Engineer: The target is an anti-sigma factor antagonist from Amycolatopsis: MSPLDISVTASDTDTVVTVSGEIDLAVSDSLRRSLEEELRFTPAALIADLSKVTFCDSSGFTAFVQIRAKAEEAGVPFILVTQERALLRPMSLLGLDAVFNVHPTLDSARDSLTH

The starting antibody Fv, numbered sequentially along each chain, is: VH: QVQLVESGAEVKKPGSSVKVSCKASGGDTGYLIISWVRQAPGRGLEWMGRFFIAFDVANYAQNFPGRVTITADKSTSTVYMELRSLTSDDTAVYYCARTHRHDSLDVWGQGTMVTVSS VL: AIRMTQSPSTLSASVGDRVTITCRASQTVDEAAAWYQQKPGKAPKLLIYDTSRLQSGVPSRFSGSGSGTEFTLTISSLQPDDFATYYCQQDDFKEPITFGQGTRLEIK

The two are predicted to dock like this:
């Protein structure tokens, strides 16, 4: 079992929440609360960097849907970063690929914000 | 620990339908993904579809066009698989299983024997 | 749809033998194979997921490997409890779950 690790890097252009490990019911509330906390600062953009996340269950996707809704209310762009098939495939099966703004790399996500 | 308990054996006539239940317990069952897999006597495993309880979304195998419906009742943590227009070729044990890491099926129900005969 | 073909279909072996079962996909897939053990009258039991990861509670004599179109399950020293039917499973993003036809492992 890979432990979940969360770190935050805030700047004047975005806040990046970097997540590594596996997202499941044991940690999804903690992850959601961390992302909500960063939204309260009304950053210019909120990026969840999931590039080192190797598994995400339905509780994790539910948390991200909730954060997306709150970010939209706050006028804060919310971006997910991942190339992992274990995340992208369930997103597609659930129709969430049309809901989330997903980028393959952090650089790609940041480039989308500067245009 | 997640446990899956299926409904009892069924005997059905050709042309009818069967609805098998799978009750989940142990932990927060609202986030489970439940697959249905069947096995005809002396034959291998055949995946029928999956259901994402949290999102109320089903995905179906192409081998059962229009014949399978998977639903859930969140209040009872029960997932249902209905197979319509039964023939004798549908005689099988029907399993529910939790879909987990890498589409693996790591927790299984005990199986429900469905016999289709005239 | 990806077809999974197991070989051999039936394998006779003795306690203590090293046994290898092969599963071949009809086309190249990203490497996500699982292996299951099934005894008569019982549900399948997950042994290996993600090609080589051992499921909790499964004895270390079981191992998995492979990539591309070919995946293997190895039992390093066969025990009496290991006589069963074994199934491989492959997913791909086009057709979510497919199983091999099974390999029956019998006592010699």
């Amino acid at each position: 079992m890979s432990p979940l690790d969360i770190s935050v890097t805030a700047s004047d252009t975005d806040t990046v929440v970097t997540v590594s490990g596996e997202i499941d019911l044991a940690v999804s509330d903690s992850l959601r609360r961390s992302l909500e906390e960063e939204l309260r600062f009304t950053p210019a953009a909120l990026i969840a960097d999931l590039s080192k996340v190797t598994f995400c269950d339905s509780s994790g996707f539910t948390a991200f849907v909730q954060i997306r809704a709150k970010a939209e209310e706050a006028g804060v762009p919310f971006i997910l970063v991942t190339q992992e098939r274990a995340l992208l495939r369930p997103m597609s099966l659930l129709g969430l690929d049309a809901v989330f703004n997903v980028h393959p790399t952090l650089d790609s996500a940041r480039d989308s914000l500067t245009h | 620990q997640v446990q899956l308990v299926e409904s009892g054996a069924e005997v059905k006539k050709p042309g009818s339908s069967v609805k098998v239940s799978c009750k989940a317990s142990g932990g927060d069952t609202g986030y489970l993904i439940i697959s249905w897999v069947r096995q005809a006597p002396g034959r291998g495993l055949e995946w029928m579809g999956r259901f994402f309880i949290a999102f109320d979304v089903a995905n179906y195998a192409q081998n059962f066009p229009g014949r399978v419906t998977i639903t859930a009742d969140k209040s009872t943590s029960t997932v249902y698989m209905e197979l319509r227009s039964l023939t004798s070729d549908d005689t099988a044990v029907y399993y529910c299983a939790r879909t987990h890491r890498h589409d693996s099926l790591d927790v299984w129900g005990q199986g429900t024997m469905v016999t289709v005969s005239s | 749809a990806i077809r999974m073909t197991q070989s051999p279909s039936t394998l006779s072996a003795s306690v203590g033998d090293r046994v290898t079962i092969t599963c071949r996909a009809s086309q190249t897939v990203d490497e996500a194979a699982a292996w299951y053990q099934q005894k008569p009258g019982k549900a399948p039991k997950l042994l290996i997921y993600d090609t080589s990861r051992l499921q909790s509670g499964v004895p270390s004599r079981f191992s998995g490997s492979g990539s591309g179109t070919e995946f293997t399950l190895t039992i390093s020293s066969l025990q009496p409890d290991d006589f069963a039917t074994y199934y491989c499973q492959q997913d791909d993003f086009k057709e979510p779950i497919t199983f091999g036809q099974g390999t029956r492992l019998e006592i010699k």

Analyst: All structures and binding outcomes here are computed predictions rather than measurements.

Engineer: Light Phe93 rests against target Arg89. Does light Phe93 to Met give better affinity than the starting design has?

Analyst: No, predicted affinity is about equal. Methionine still meets target Arg89, adds a backbone hydrogen bond to it and reaches target Leu88. Those additions bring no evident benefit, so the starting design remains the incumbent.

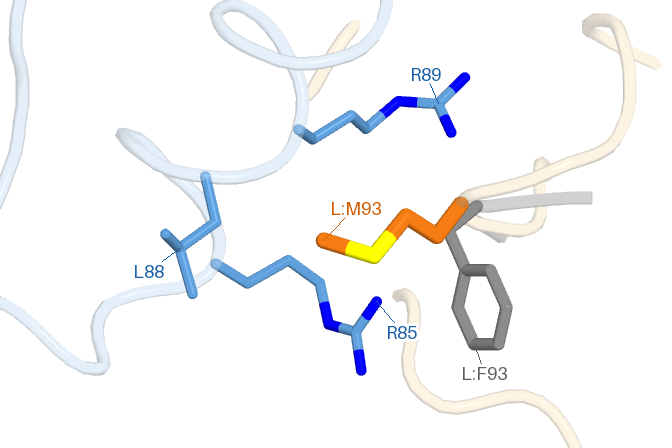
Light Phe93 to Met, with the old side chain gray, the new one orange, and target Arg85, Leu88 and Arg89 blue. Only one of the repeated predictions is pictured each time, with dashes for its possible hydrogen bonds; a bond that most other predictions lack is treated as absent in the text.

Engineer: Heavy Asn59 touches target Leu93. Is heavy Asn59 to Val expected to increase affinity?

Analyst: No, a decrease is expected. Valine still touches target Leu93, and light Phe93 gains target Ser92, but heavy His100 loses target Phe55. Asparagine's polar amide may matter even beside a leucine.

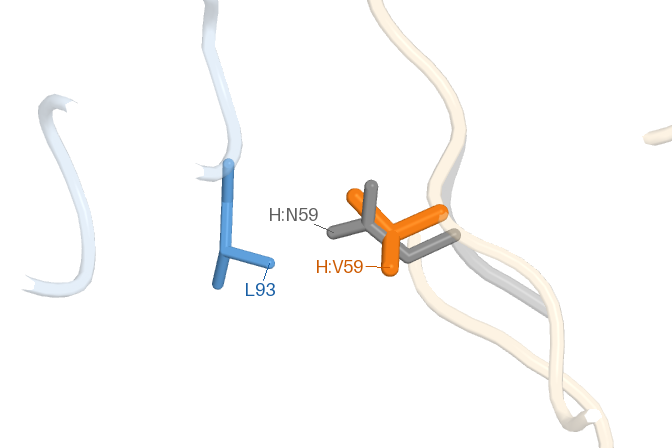
Heavy Asn59 to Val beside target Leu93.

Engineer: Heavy Arg101 forms a salt bridge with target Glu22 and lies against target Phe55. After heavy Arg101 to Leu, does the antibody bind more or less avidly?

Analyst: Far less avidly, the prediction suggests. Leucine keeps contact with target Phe55, though heavy His100 loses it. The likely cost is the salt bridge, which an uncharged side chain cannot make.

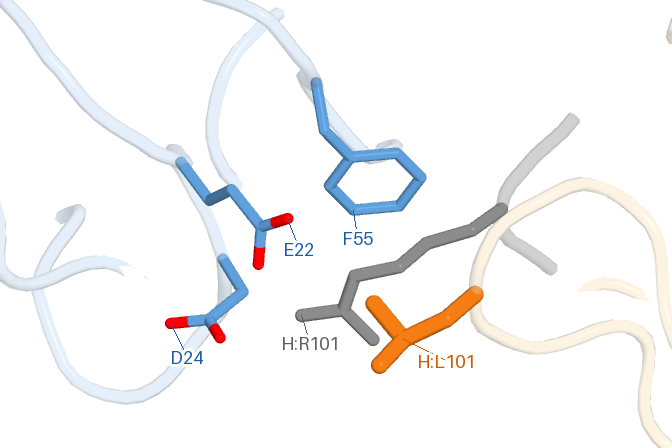
Heavy Arg101 to Leu with target Glu22, Asp24 and Phe55.

Engineer: Heavy Phe55 nestles among target Ser58, Phe61, Leu94 and Leu96. What's heavy Phe55 to Leu likely to do to binding?

Analyst: It is predicted to diminish it greatly. This candidate cannot be placed reliably on the target, so its contacts are unknown. Perhaps leucine is too small to cover this mostly hydrophobic patch as the ring does.

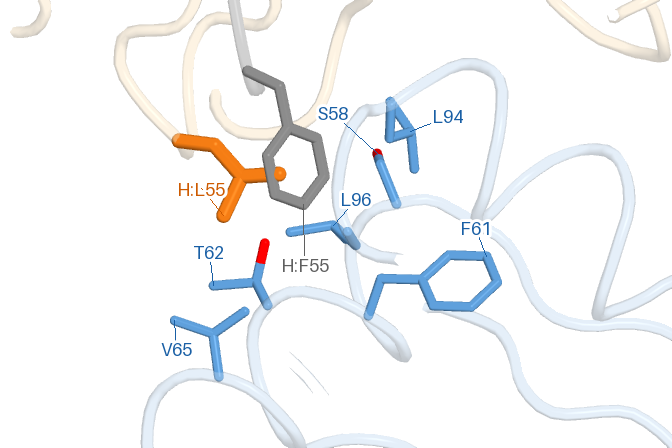
Heavy Phe55 to Leu with target Ser58, Phe61, Leu94 and Leu96.

Engineer: Heavy Asp28, in CDR-H1, contacts target Leu25. Is heavy Asp28 to Thr an upgrade over the incumbent?

Analyst: No, it's a predicted sideways move. Threonine touches target Leu25 too, which suggests that this contact needs no negative charge.

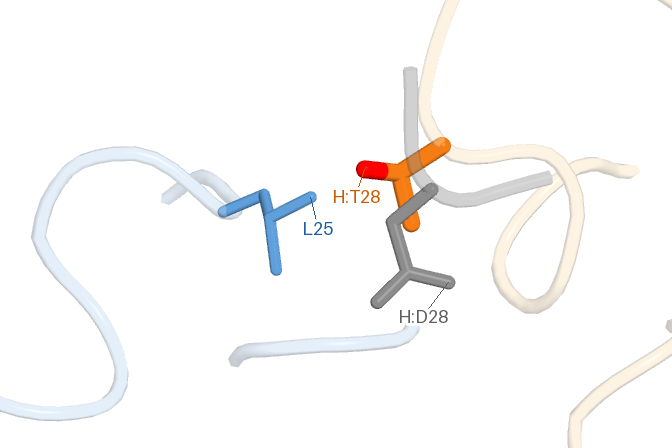
Heavy Asp28 to Thr beside target Leu25.

Engineer: The incumbent's heavy Arg101 pairs with target Glu22 and touches target Phe55. Does heavy Arg101 to Glu give better affinity?

Analyst: No, computed affinity is poorer. Glutamate retains target Phe55 but puts a negative charge near target Glu22, probably turning attraction into repulsion. Heavy Phe52 also loses target Leu93, and heavy His100 loses target Phe55. The contacts don't explain why this costs less than leucine does.

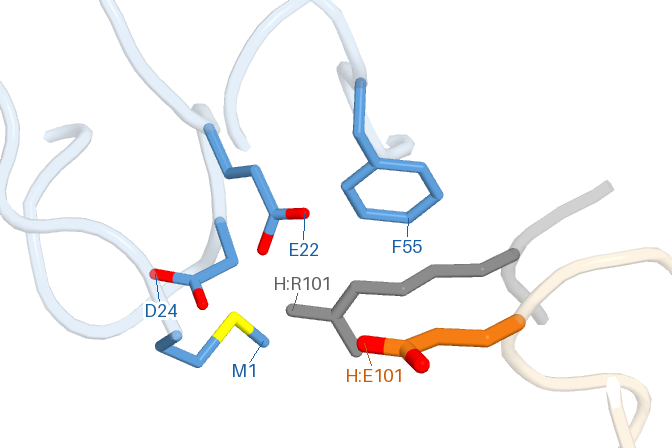
Heavy Arg101 to Glu with target Glu22, Asp24 and Phe55.

Engineer: At that same site by target Glu22 and Phe55, is heavy Arg101 to Tyr expected to increase affinity?

Analyst: No, a large decrease is expected. Tyrosine lies against target Phe55 but offers target Glu22 no positive partner. Aromatic contact apparently cannot make up for the salt bridge.

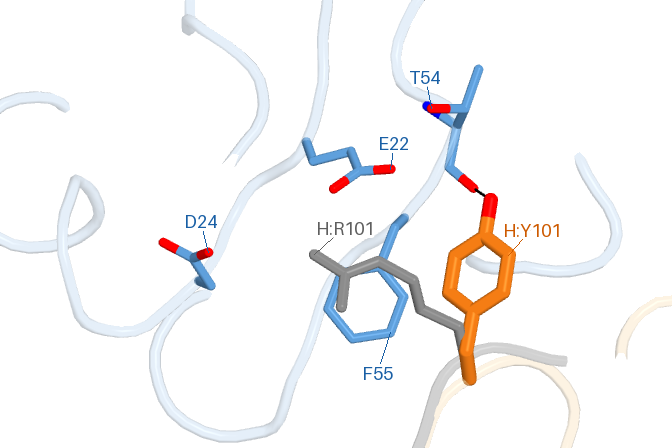
Heavy Arg101 to Tyr with target Glu22, Asp24, Thr54 and Phe55.

Engineer: Heavy Tyr31, in CDR-H1, spans target Leu25, Ser58, Ser59 and Thr62. After heavy Tyr31 to Leu, is binding more or less avid?

Analyst: Much less avid, as modelled. Leucine keeps the other partners but misses target Thr62, and heavy His100 loses target Phe55. This surface seems to need the reach and broad face of the tyrosine.

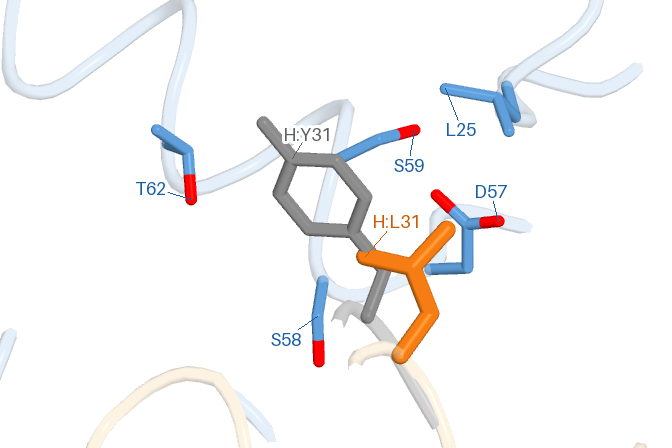
Heavy Tyr31 to Leu with target Leu25, Ser58, Ser59 and Thr62.

Engineer: Light Asp92, in CDR-L3, has a backbone hydrogen bond to target Arg89. Does light Asp92 to Asn make a better or a worse binder?

Analyst: Neither; predicted binding stays comparable. Asparagine only grazes target Arg89, so that bond and the aspartate's charge appear dispensable. The incumbent stays.

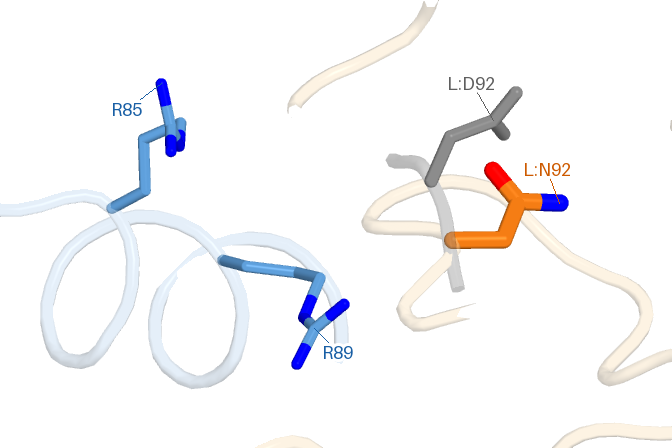
Light Asp92 to Asn with target Arg85 and Arg89.

Engineer: Returning to heavy Asn59, against target Leu93, what's heavy Asn59 to Pro likely to do to binding?

Analyst: Likely diminish it, by the prediction. Proline scarcely reaches target Leu93. Light Glu95 gains that residue, but heavy Phe52 loses it, and heavy Val57 loses target Leu94. Like valine, proline removes the amide, and its rigid backbone may also disturb CDR-H2.

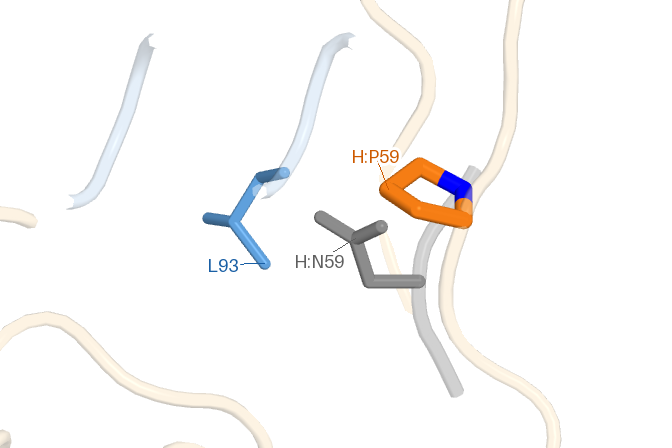
Heavy Asn59 to Pro beside target Leu93.

Engineer: Heavy Ala54 just brushes target Ser58 and Thr62. Is heavy Ala54 to Gln an upgrade?

Analyst: No, it's a predicted downgrade. The longer glutamine still only brushes those residues, while heavy His100 loses target Phe55. The contacts offer no clear cause.

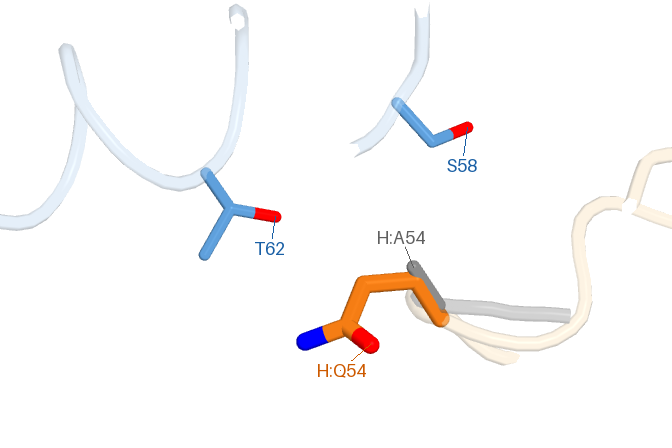
Heavy Ala54 to Gln with target Ser58 and Thr62.

Engineer: Does heavy Arg101 to Trp, replacing the CDR-H3 partner of target Glu22 and Phe55, give better affinity?

Analyst: No, predicted affinity is far poorer, and no dependable binding arrangement emerges. Bulk may contribute, but what this candidate shares with the leucine, glutamate and tyrosine versions is the missing positive charge.

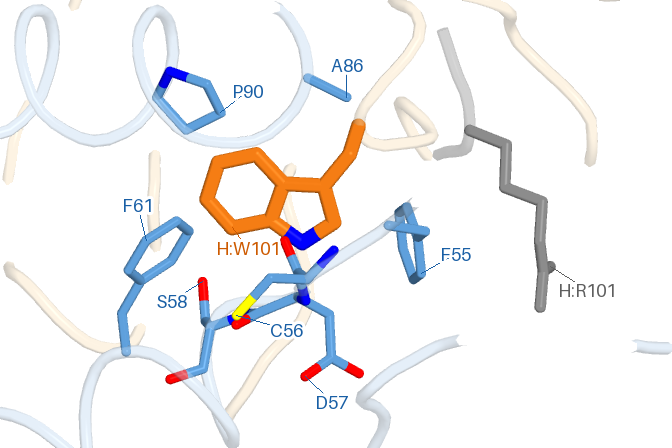
Heavy Arg101 to Trp, overlaid on the earlier design's pose, with target Phe55, Asp57, Phe61 and Pro90.

Engineer: Heavy Phe55 lies among target Ser58, Phe61, Leu94 and Leu96. Is heavy Phe55 to Asp expected to increase affinity?

Analyst: No, a large decrease is expected. Aspartate hydrogen-bonds to target Ser58 and keeps target Leu94, but loses target Phe61 and Leu96. Like leucine, it lacks the ring, and its charge probably suits this greasy patch poorly.

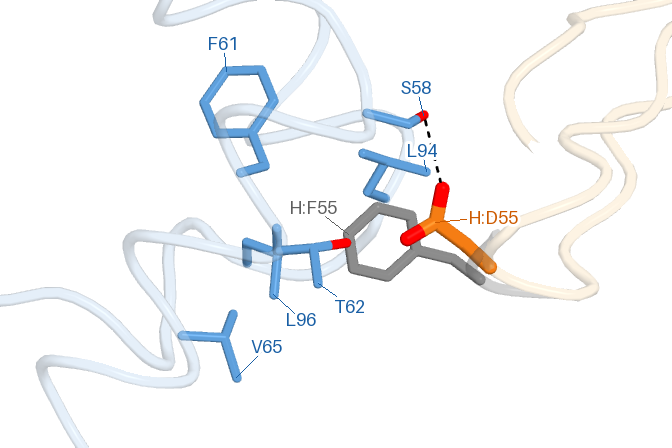
Heavy Phe55 to Asp with target Ser58, Phe61, Leu94 and Leu96.

Engineer: Heavy Phe52, in CDR-H2, sits against target Leu93 and Leu94. After heavy Phe52 to Trp, does the antibody bind more or less avidly?

Analyst: More avidly, the prediction suggests, and this candidate becomes the incumbent. Tryptophan keeps both leucines and extends to target Pro90, so the larger ring probably buries more hydrophobic surface. Heavy His100 loses its packing against target Phe55 here too, so that loss alone is a weak explanation for the earlier setbacks.

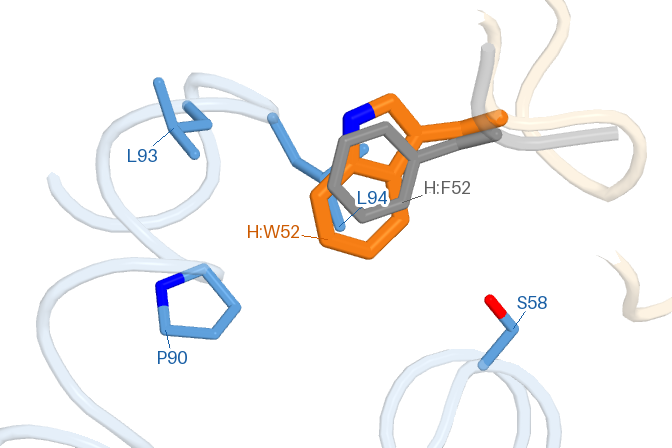
Heavy Phe52 to Trp with target Ser58, Pro90, Leu93 and Leu94.

Engineer: Light Glu31, in CDR-L1, only grazes target Arg85. Does light Glu31 to Gly turn the incumbent into a better or a worse binder?

Analyst: A better binder, as predicted, and the new incumbent carries this replacement alongside heavy Trp52. Glycine itself hardly meets target Arg85, but light Asp30 and Asp91 gain backbone hydrogen bonds to that arginine, and light Asp91 forms a salt bridge with it. Removing the side chain may provide the room or flexibility for these neighbors to engage.

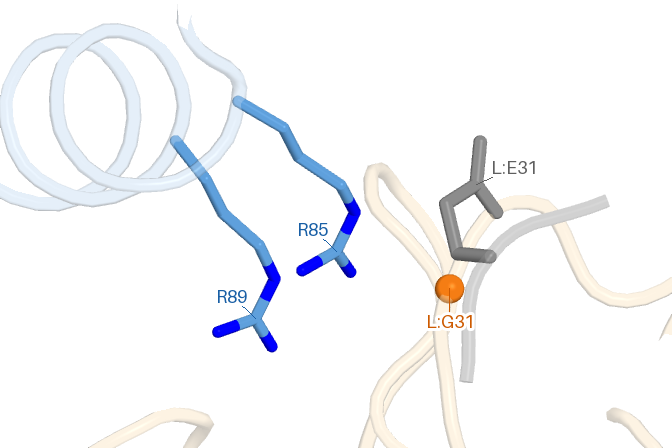
Light Glu31 to Gly with target Arg85 and Arg89.

Engineer: In the incumbent, heavy His100 just skims target Phe55. What's heavy His100 to Tyr likely to do to binding?

Analyst: Likely nothing, by the prediction. Tyrosine settles against target Phe55 and Asp57, and heavy Asp103 gains packing against target Arg89. The contacts don't show why this brings no benefit, and the histidine stays.

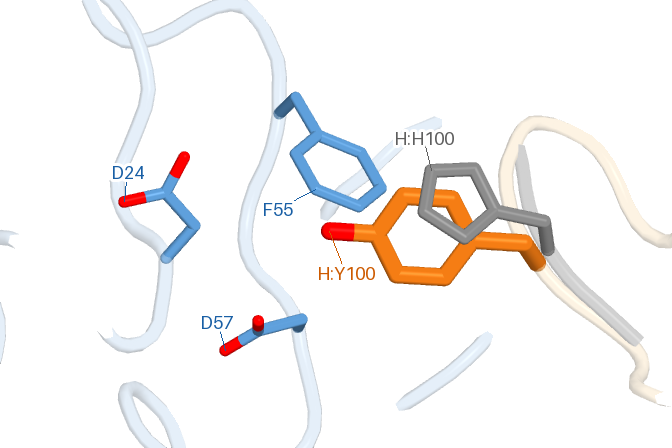
Heavy His100 to Tyr with target Asp24, Phe55 and Asp57.

Engineer: Which design is best overall?

Analyst: The one combining heavy Phe52 to Trp with light Glu31 to Gly. Its interface is modelled with confidence, and it is predicted to bind far better than the starting design: VH: QVQLVESGAEVKKPGSSVKVSCKASGGDTGYLIISWVRQAPGRGLEWMGRFWIAFDVANYAQNFPGRVTITADKSTSTVYMELRSLTSDDTAVYYCARTHRHDSLDVWGQGTMVTVSS VL: AIRMTQSPSTLSASVGDRVTITCRASQTVDGAAAWYQQKPGKAPKLLIYDTSRLQSGVPSRFSGSGSGTEFTLTISSLQPDDFATYYCQQDDFKEPITFGQGTRLEIK

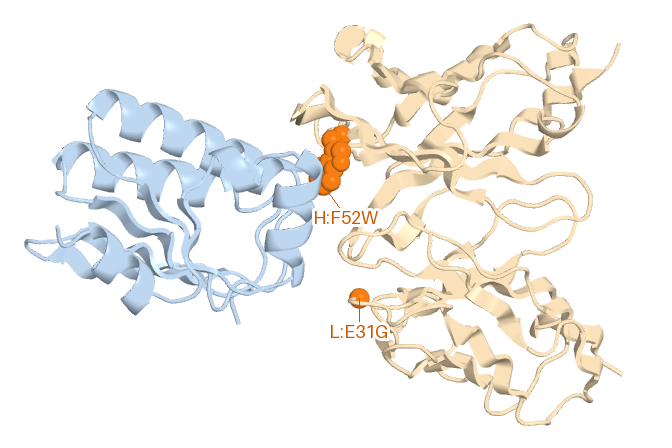
The whole final complex, with the target pale blue, the antibody pale orange and the replaced residues as orange spheres.

Engineer: What does this target want from a binder?

Analyst: The predictions favor large aromatic side chains against its helices: heavy Tyr31 across target Ser58, Ser59 and Thr62, heavy Phe55 against target Phe61, Leu94 and Leu96, and heavy Trp52 over target Pro90, Leu93 and Leu94. They also favor matched charges, with heavy Arg101 facing target Glu22 and light Asp91 facing target Arg85, apparently helped by glycine at light position 31. Heavy Asn59 is worth keeping, perhaps for the hydrogen bond it makes to the backbone of target Leu93 in the final model.

Heavy positions 28 and 100 and light positions 92 and 93 tolerate the replacements tried, and extra contacts alone don't ensure a predicted gain. The predictions argue against removing the rings at heavy positions 31 and 55, giving up the positive charge at heavy 101, putting valine or proline at heavy 59, or lengthening heavy Ala54 to Gln.